Mutations in a minibinder modelled against a DUF2493 domain-containing protein from Planctomycetales

Target sequence: MKVLVCGSRGWTRKDLIFDQLQLLEGEVIVIHGAARGADTHAGEVAEELNFDVFACPADWKRYGRAAGIIRNRQMLDDYQPELVLAFVRNWGRSPGSRHTVDLALQRGLDVRVFDEAGPLEVEL

Starting binder sequence: NNSGFLVALFSEYTKEETIEYIEDYIEYYEDAIEDLEEYLRRAERSGSSSENRREIRRMKKELRLLKRELKQIKRQLKKVKKSN

Predicted structure:
Amino acid sequence: MKVLVCGSRGWTRKDLIFDQLQLLEGEVIVIHGAARGADTHAGEVAEELNFDVFACPADWKRYGRAAGIIRNRQMLDDYQPELVLAFVRNWGRSPGSRHTVDLALQRGLDVRVFDEAGPLEVEL
Amino acid sequence: NNSGFLVALFSEYTKEETIEYIEDYIEYYEDAIEDLEEYLRRAERSGSSSENRREIRRMKKELRLLKRELKQIKRQLKKVKKSN
């Protein structure tokens, strides 16, 4: 029902986001951090699918380089999504998405991670 | 495996790539902590309004969480460096 989408600011494969979101059944709410790339594409795909969307921008003026981390934690706390989808071009260059994935795994959420070649297998 | 805050690992990455990625993640946390500490200092100088005091409490809570998580990330790096 509630799905959080995160990922790289350079993510361009909107079709891969569509493929995952279209599989979801029932009323779907998409939550994202309002960043460029994966977040923006997730919002666009959600609108195409007639899903509700909550965009959660970081407050860079208030928190500086901590803003993304704070926003990511708030999204998980406030929305309590059942599913997290991460779309990353390069895992090592996507520390915000890594943070969101790590928090979601700690909370026992369903987490699915993809790069441009396909799903990445999270080691548990 | 619910043993606390752990860095996600992927079989697709080598040990060397994993170490590099965890080191970059540590830097991300250190940068965030540095900024949040500076903004906390500014807020503490700005007076005693109820809104400011609430924001100070929020920033202190977040800072404690970041420092705790950073400690766990550093512990995970040590584990990865020792693994074969």
């Amino acid at each position: 029902m509630k799905v959080l989408v995160c990922g790289s600011r350079g993510w361009t494969r909107k079709d891969l986001i569509f493929d995952q979101l279209q599989l979801l059944e029932g009323e779907v709410i998409v939550i994202h951090g309002a960043a460029r790339g994966a977040d923006t594409h997730a919002g666009e795909v959600a609108e195409e699918l007639n899903f509700d969307v909550f965009a959660c921008p970081a407050d860079w003026k208030r928190y500086g380089r901590a803003a993304g981390i704070i926003r990511n934690r708030q999204m998980l706390d406030d929305y309590q999504p059942e599913l997290v989808l991460a779309f990353v071009r390069n895992w090592g260059r996507s520390p915000g998405s890594r943070h969101t994935v790590d928090l979601a795994l700690q909370r026992g959420l369903d987490v699915r991670v993809f790069d441009e070649a396909g799903p990445l297998e999270v080691e548990l | 495996n619910n043993s606390g805050f752990l860095v996600a690992l992927f079989s697709e990455y080598t040990k060397e790539e994993t170490i590099e990625y965890i080191e970059d993640y540590i830097e991300y946390y250190e940068d965030a902590i540095e900024d949040l500490e500076e903004y906390l200092r500014r807020a503490e100088r700005s007076g005693s309004s109820s809104e400011n005091r609430r924001e100070i409490r929020r920033m202190k809570k977040e800072l404690r969480l970041l420092k705790r998580e950073l400690k766990q990330i550093k512990r995970q790096l040590k584990k990865v460096k020792k693994s074969n």

All structures and binding effects described here were computed and would need to be confirmed by experiment.

1. The first mutant carried Ala32→Gly, Leu36→Trp and Glu55→Tyr. In the binder's first helix, Ala32 and Leu36 rested on target Ala66; in its second, Glu55 bonded to target Arg62 and Tyr63. Predicted affinity was lower. Trp36 reached target Tyr63 and Ile70, but Gly32 and Tyr55 only grazed the surface, so the added bulk apparently did not offset the lost contacts.

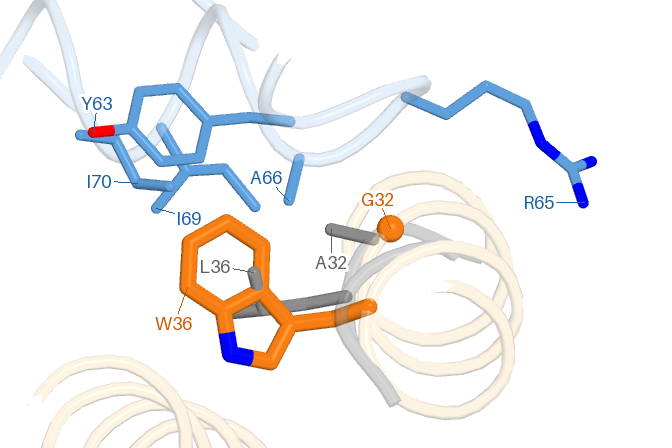
Leu36→Trp and Ala32→Gly near target Tyr63, Ala66 and Ile70, with old side chains gray, new ones orange and target residues blue. Dashes in these pictures mark polar contacts in a single prediction; only those that persist from model to model count as bonds in the text.

2. Tyr28→Ser, Glu34→Trp and Glu55→Phe were combined. Tyr28 had covered target Ile69, Pro95 and Gly96, while Glu34 and Glu55 paired with target Arg65 and Arg62. Predicted affinity was essentially unchanged, and the parent sequence was retained. Ser28 kept only Pro95, Trp34 brushed Arg65, and Phe55 lay against Arg62 and Tyr63. Neither salt bridge seemed essential.

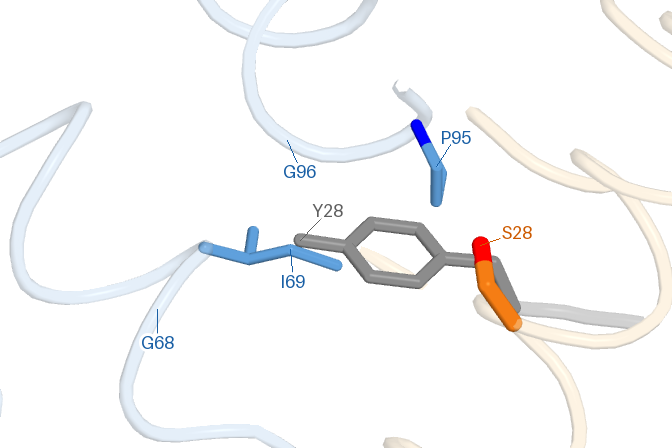
Tyr28→Ser beside target Ile69, Pro95 and Gly96.

3. Tyr13→Phe, Tyr25→Glu and Leu36→Glu altered residues touching target Trp91, the Pro95–Asp102 helix and Ala66, respectively. This mutant was a far poorer predicted binder, with no reliable placement on the target. Glu25 may have contributed by replacing a ring that hydrogen-bonded to target His99 and Asp102 with a charge likely to repel Asp102.

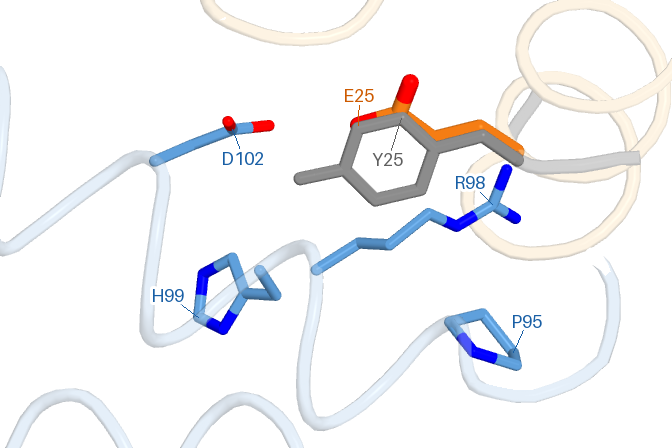
Tyr25→Glu, overlaid on the parent pose, with target Pro95, Arg98, His99 and Asp102.

4. Phe5→Gln and Ala8→Trp, in the binder's N-terminal loop, accompanied Leu36→Tyr. Phe5 had touched target Asp102, Leu103 and Gln106, the Ala8 backbone bonded to Asp102, and Leu36 met Ala66. The modelled interface deteriorated. Gln5 disengaged, Tyr36 added target Ile70, and Trp8 spread across target Trp91, Val101, Leu105 and Val122. Binder Phe10 lost Val122 and neighboring contacts, suggesting that the two rings competed for space.

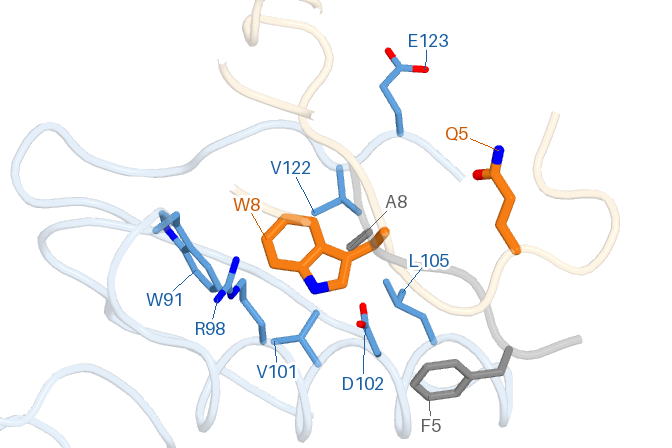
Ala8→Trp and Phe5→Gln with target Trp91, Asp102, Leu105 and Val122.

5. Asp35→Gln and Tyr39→Asp replaced a salt bridge to target Arg65 and a ring lying along target Arg62, Tyr63 and Gly64. The mutant was predicted to bind much worse. Gln35 still hydrogen-bonded to Arg65, whereas Asp39 scarcely reached the target, making lost aromatic packing the likelier cause.

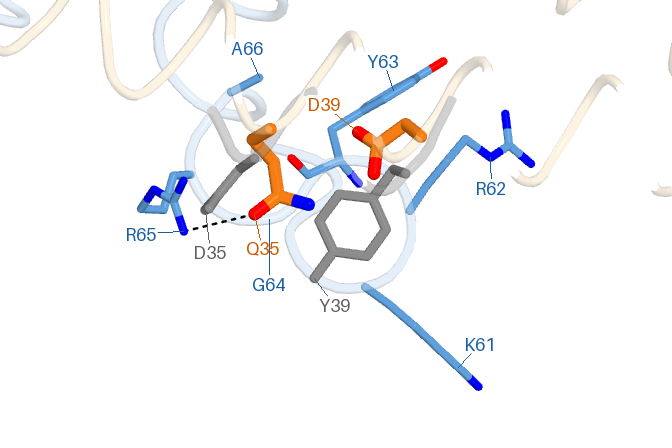
Asp35→Gln and Tyr39→Asp along target Arg62 to Ala66.

6. Phe5→Asn, Glu55→Arg and Leu66→Val changed residues contacting target Leu103, Arg62 and Ile69, respectively. Predicted binding stayed about level, and the parent sequence stood. Asn5 made no lasting contact, Val66 kept Ile69, and Arg55 sat near the like-charged Arg62. Positions 5 and 55 therefore appeared permissive.

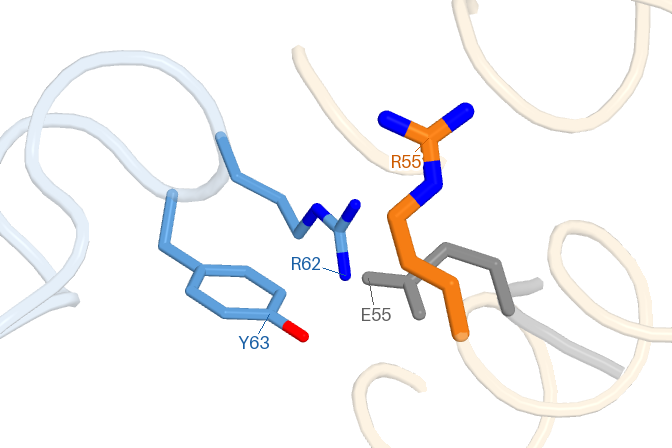
Glu55→Arg beside target Arg62 and Tyr63.

7. Glu12→Arg was paired with Glu55→Asp. Glu12 had touched target Leu120 and the Glu121 backbone, and Glu55 bonded to target Arg62 and Tyr63. The modelled interface neither improved nor deteriorated, so neither mutation was kept. Arg12 formed a salt bridge with target Asp115 and Asp55 preserved the one with Arg62, perhaps an even exchange for the hydrogen bonds lost.

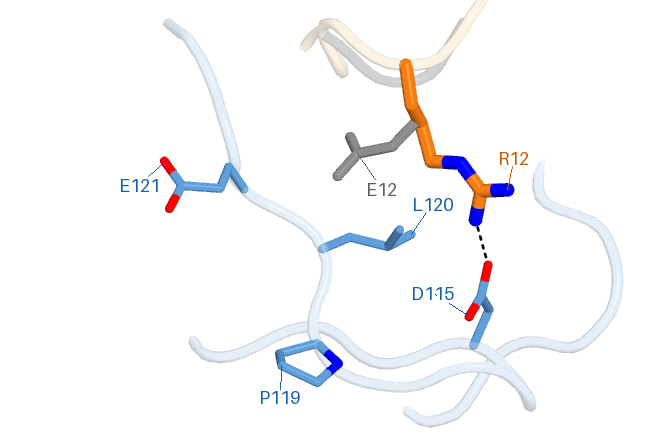
Glu12→Arg near target Asp115, Leu120 and Glu121.

8. This mutant contained Leu9→Phe, Phe10→Arg and Ala32→Gln. The Leu9 backbone had paired with target Glu123, Phe10 lay among target Trp91, Val113 and Leu120–Val122, and Ala32 met target Ala66. It was a poorer predicted binder. Phe9 kept the backbone bond and Gln32 bonded to the target backbone at Arg65 and Ala66, but Arg10 retained only Trp91 and Leu120. A charge probably suited this hydrophobic patch poorly.

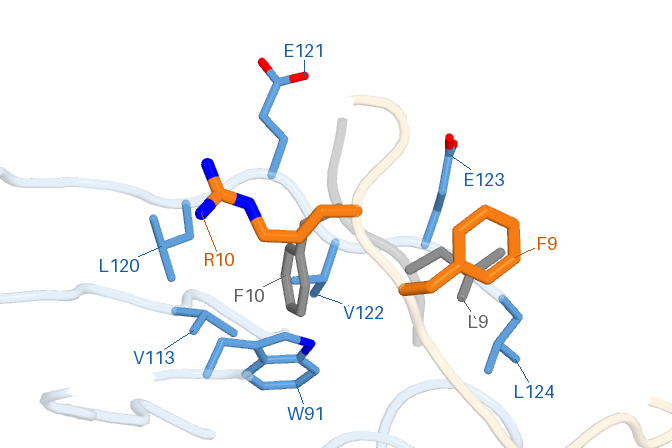
Phe10→Arg and Leu9→Phe with target Trp91, Val113 and Leu120 to Leu124.

9. Phe10→His, Leu36→Tyr and Leu65→Phe modified contacts with the target's Trp91 patch, Ala66 and Arg73, respectively. Predicted affinity was much lower. Tyr36 gained target Tyr63 and Ile70, and Phe65 stayed on Arg73, but His10 lost target Val113, Glu121 and Val122. Polarity at position 10 and bulk at 36 were both plausible liabilities.

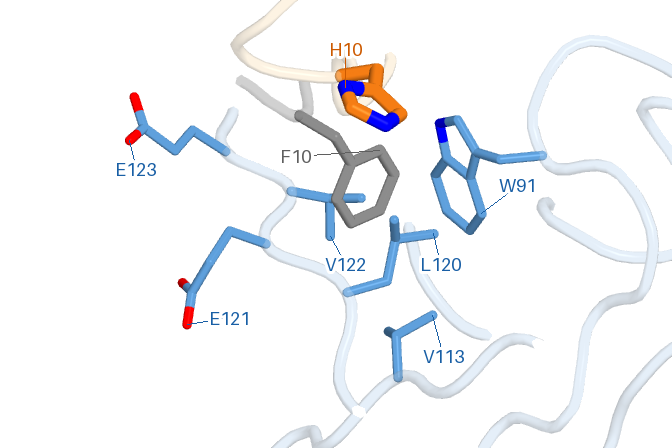
Phe10→His among target Trp91, Val113, Leu120 and Val122.

10. Phe10→Ile was tested with Asp31→Gly. Phe10 had occupied the target's Trp91 patch, and Asp31 formed a salt bridge with target Arg65. Predicted affinity was higher, and this mutant became the parent sequence. Ile10 held target Trp91, Leu120 and Val122, while Gly31 hardly met Arg65. Binder Ala8 gained Trp91 and Asp24 paired with target Arg98, although Ser11 and Glu12 lost contacts. A compact hydrophobe may have let the loop settle better, but neither mutation was tested alone.

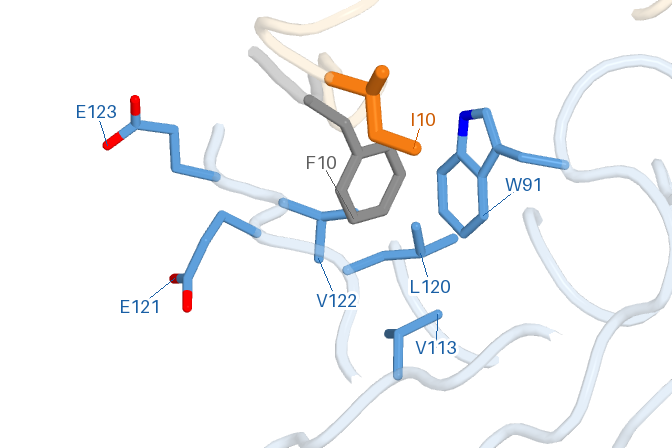
Phe10→Ile among target Trp91, Val113, Leu120 and Val122.

11. Ile10→Phe, Gly31→Gln and Ala32→Tyr enlarged residues on the target's Trp91 patch, near Arg65 and against Ala66, respectively. The modelled interface deteriorated sharply. Gln31 and Tyr32 both reached Arg65, but Phe10 missed target Val122, and binder Ala8 and Tyr13 left Trp91. The larger side chains may have shifted the binder out of register.

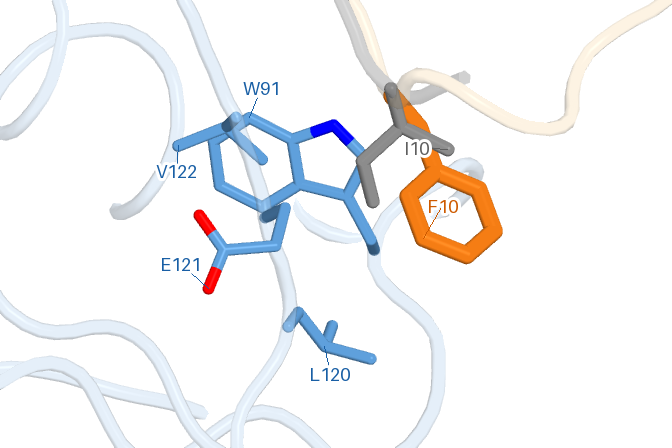
Ile10→Phe beside target Trp91, Leu120 and Val122.

12. Asp35→Gln and Leu65→Lys replaced residues that engaged target Arg65 and Arg73, respectively. The mutant was predicted to bind about as well as the parent sequence, which was kept. Gln35 lay along target Tyr63–Arg65, and Lys65 rested on Arg73 despite their like charges. This tolerance of Gln35 pointed further to Tyr39→Asp as the problem in mutant 5.

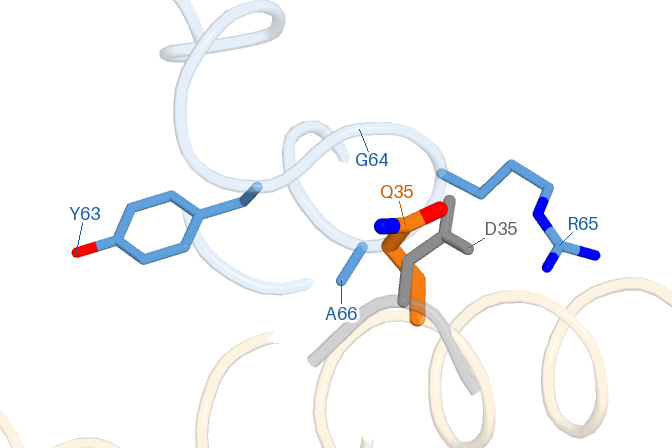
Asp35→Gln beside target Tyr63, Gly64 and Arg65.

13. Met59→Thr and Glu69→Tyr lay in the second helix, where Met59 had touched target Tyr63 and Ile70 and Glu69 paired with target Arg73. The result was a poorer predicted binder. Thr59 only skimmed Tyr63, Tyr69 instead hydrogen-bonded to target Gln106, and binder Ile10 lost contacts. Reduced hydrophobic reach or the missing salt bridge could have been responsible.

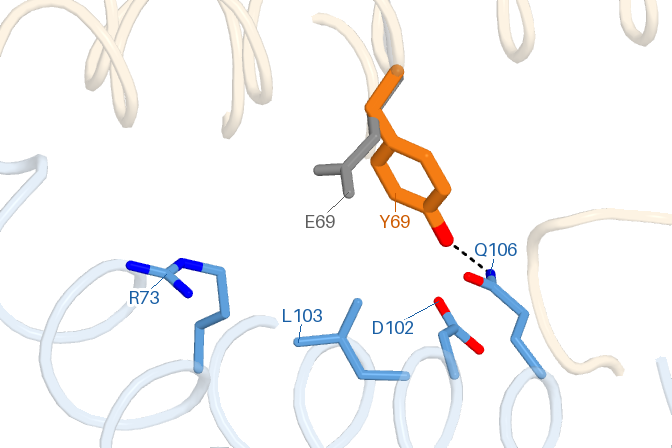
Glu69→Tyr near target Arg73 and Gln106.

14. Ser11→Lys, Ile22→Leu and Leu66→Met were introduced together. Ser11 had grazed target Glu121, Ile22 had no persistent target contact, and Leu66 touched target Ile69. The modelled interface improved, and all three entered the parent sequence. Lys11 formed backbone and salt-bridge links to Glu121 and touched target Glu123, Met66 extended to target Ile70, and Leu22 stayed off the interface. Charge complementarity and broader hydrophobic coverage may both have helped.

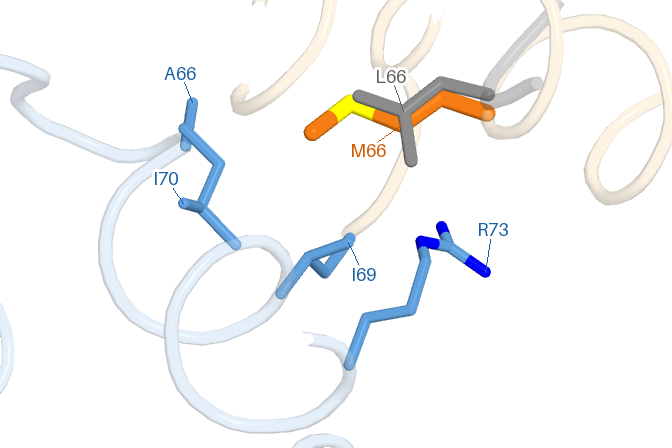
Leu66→Met beside target Ile69, Ile70 and Arg73.

15. Tyr28→Ile and Glu69→Pro replaced the ring over target Ile69, Pro95 and Gly96 and a partner of target Arg73. Predicted affinity was lower. Ile28 kept only Pro95, and Pro69 made no stable contact. Because Ser28 had been tolerated with similar losses, the likelier cause was Pro69, which removed a salt bridge and could distort the helix.

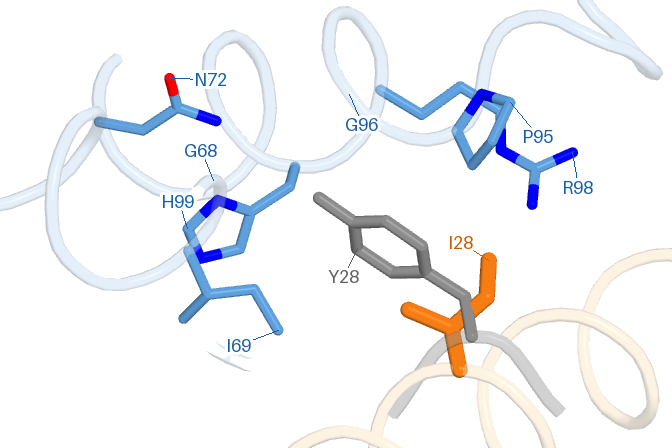
Tyr28→Ile near target Ile69, Pro95 and Gly96.

16. Phe5→Ile, Ala32→Ser and Glu62→Lys were combined. Phe5 had touched target Asp102 and Leu103, Ala32 met target Ala66, and Glu62 lay on target Ile70 while pairing with Arg73. The mutant was predicted to bind far worse, and no dependable pose emerged. Repulsion between Lys62 and Arg73 was one possible explanation, though contacts could not establish it.

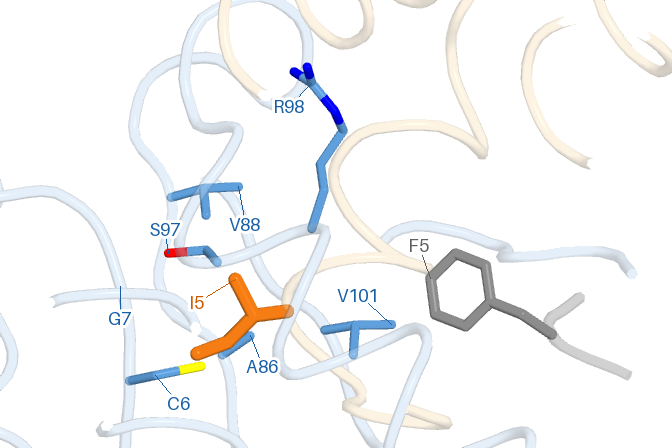
Phe5→Ile, overlaid on the parent pose, with target Val88, Ser97, Arg98 and Val101.

17. Asn2→Arg and Gly4→Ser altered the binder's N-terminus, where Asn2 had hydrogen-bonded to the target Gln106 backbone and Gly4 brushed the same residue. Predicted affinity held steady, and neither was adopted. Arg2 detached and Ser4 remained marginal, suggesting that this end contributed little.

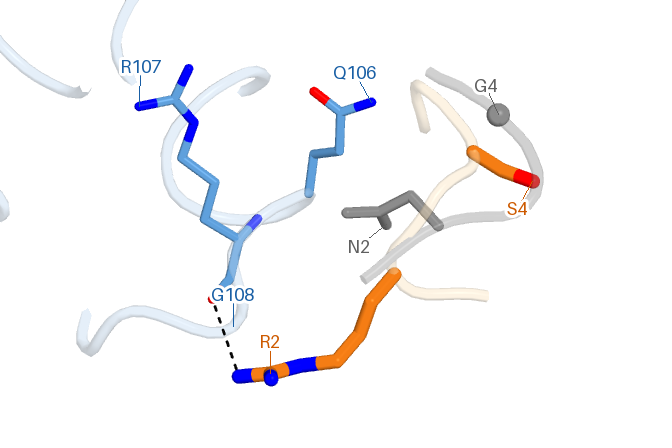
Asn2→Arg and Gly4→Ser near target Gln106 and Arg107.

18. Tyr13→Asn and Glu62→Gly removed side chains that had touched target Trp91 and target Ile70 and Arg73, respectively. The modelled interface deteriorated. Neither replacement held a contact, and binder Ile10 and Lys11 lost part of their grip on target Leu120–Val122. Either loop loosening or the lost Arg73 salt bridge could have accounted for this.

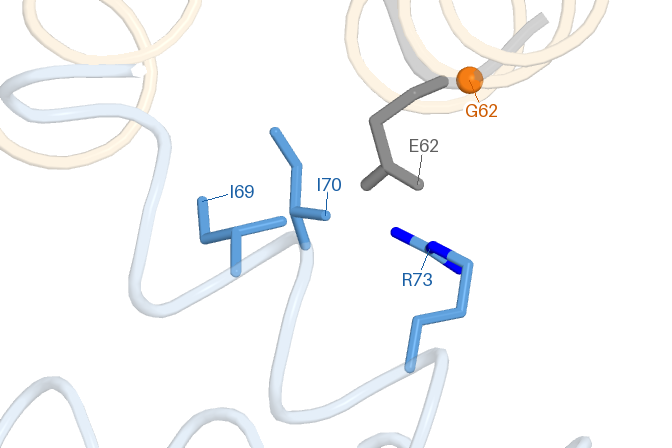
Glu62→Gly near target Ile69, Ile70 and Arg73.

19. Tyr21→Ser, Leu36→Ile and Arg42→Ala lay in the first helix. Tyr21 had contacted target Trp91, Gly92 and Arg98; Leu36 grazed target Ala66 and Ile70, and Arg42 target Arg62. Predicted binding was comparable, leaving the parent sequence in place. Ile36 remained marginal and Ala42 made no steady contact. Ser21 lost Trp91 but added a hydrogen bond to Arg98, which may have compensated.

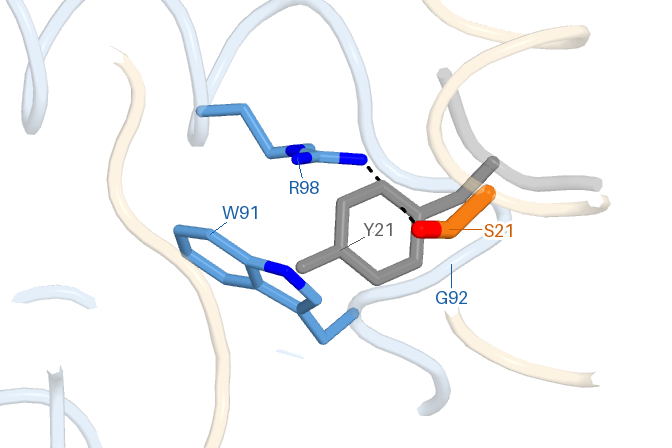
Tyr21→Ser beside target Trp91, Gly92 and Arg98.

The best design was mutant 14, a far better predicted binder than the starting sequence, with a confidently modelled interface. It carried Phe10→Ile, Ser11→Lys, Ile22→Leu, Asp31→Gly and Leu66→Met.

Final binder sequence: NNSGFLVALIKEYTKEETIEYLEDYIEYYEGAIEDLEEYLRRAERSGSSSENRREIRRMKKELRLMKRELKQIKRQLKKVKKSN

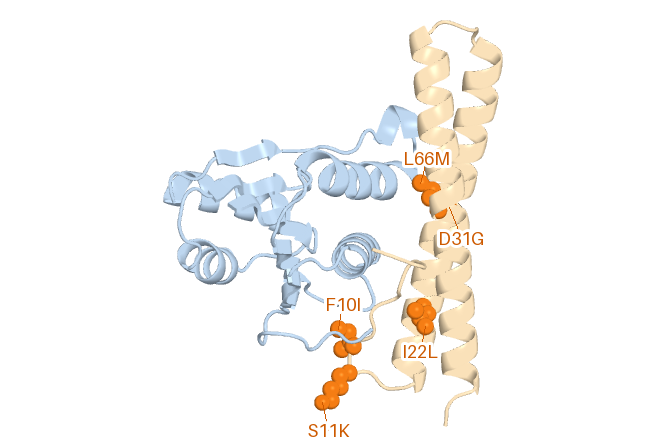
The final complex, with the target pale blue, the binder pale orange and side chains differing from the start as orange spheres.

Although mutations were always tested in combination, the predictions favored a binder loop with a compact hydrophobe at position 10 against target Trp91, Leu120 and Val122, supported by Ala8 and Tyr13, with Lys11 facing target Glu121. In the first helix they favored Tyr25 on target Pro95–Asp102, Ala32 against target Ala66, and Tyr39 over target Arg62 and Tyr63. In the second, they favored methionines at 59 and 66 around target Ile70 and glutamates at 62 and 69 facing target Arg73. Binder positions 2, 4, 21, 34, 35 and 55 appeared more forgiving. The predictions argued against polar residues at 10, large rings at 8, 32 or 36, acids at 25 or 39, and loss of either acidic partner of target Arg73.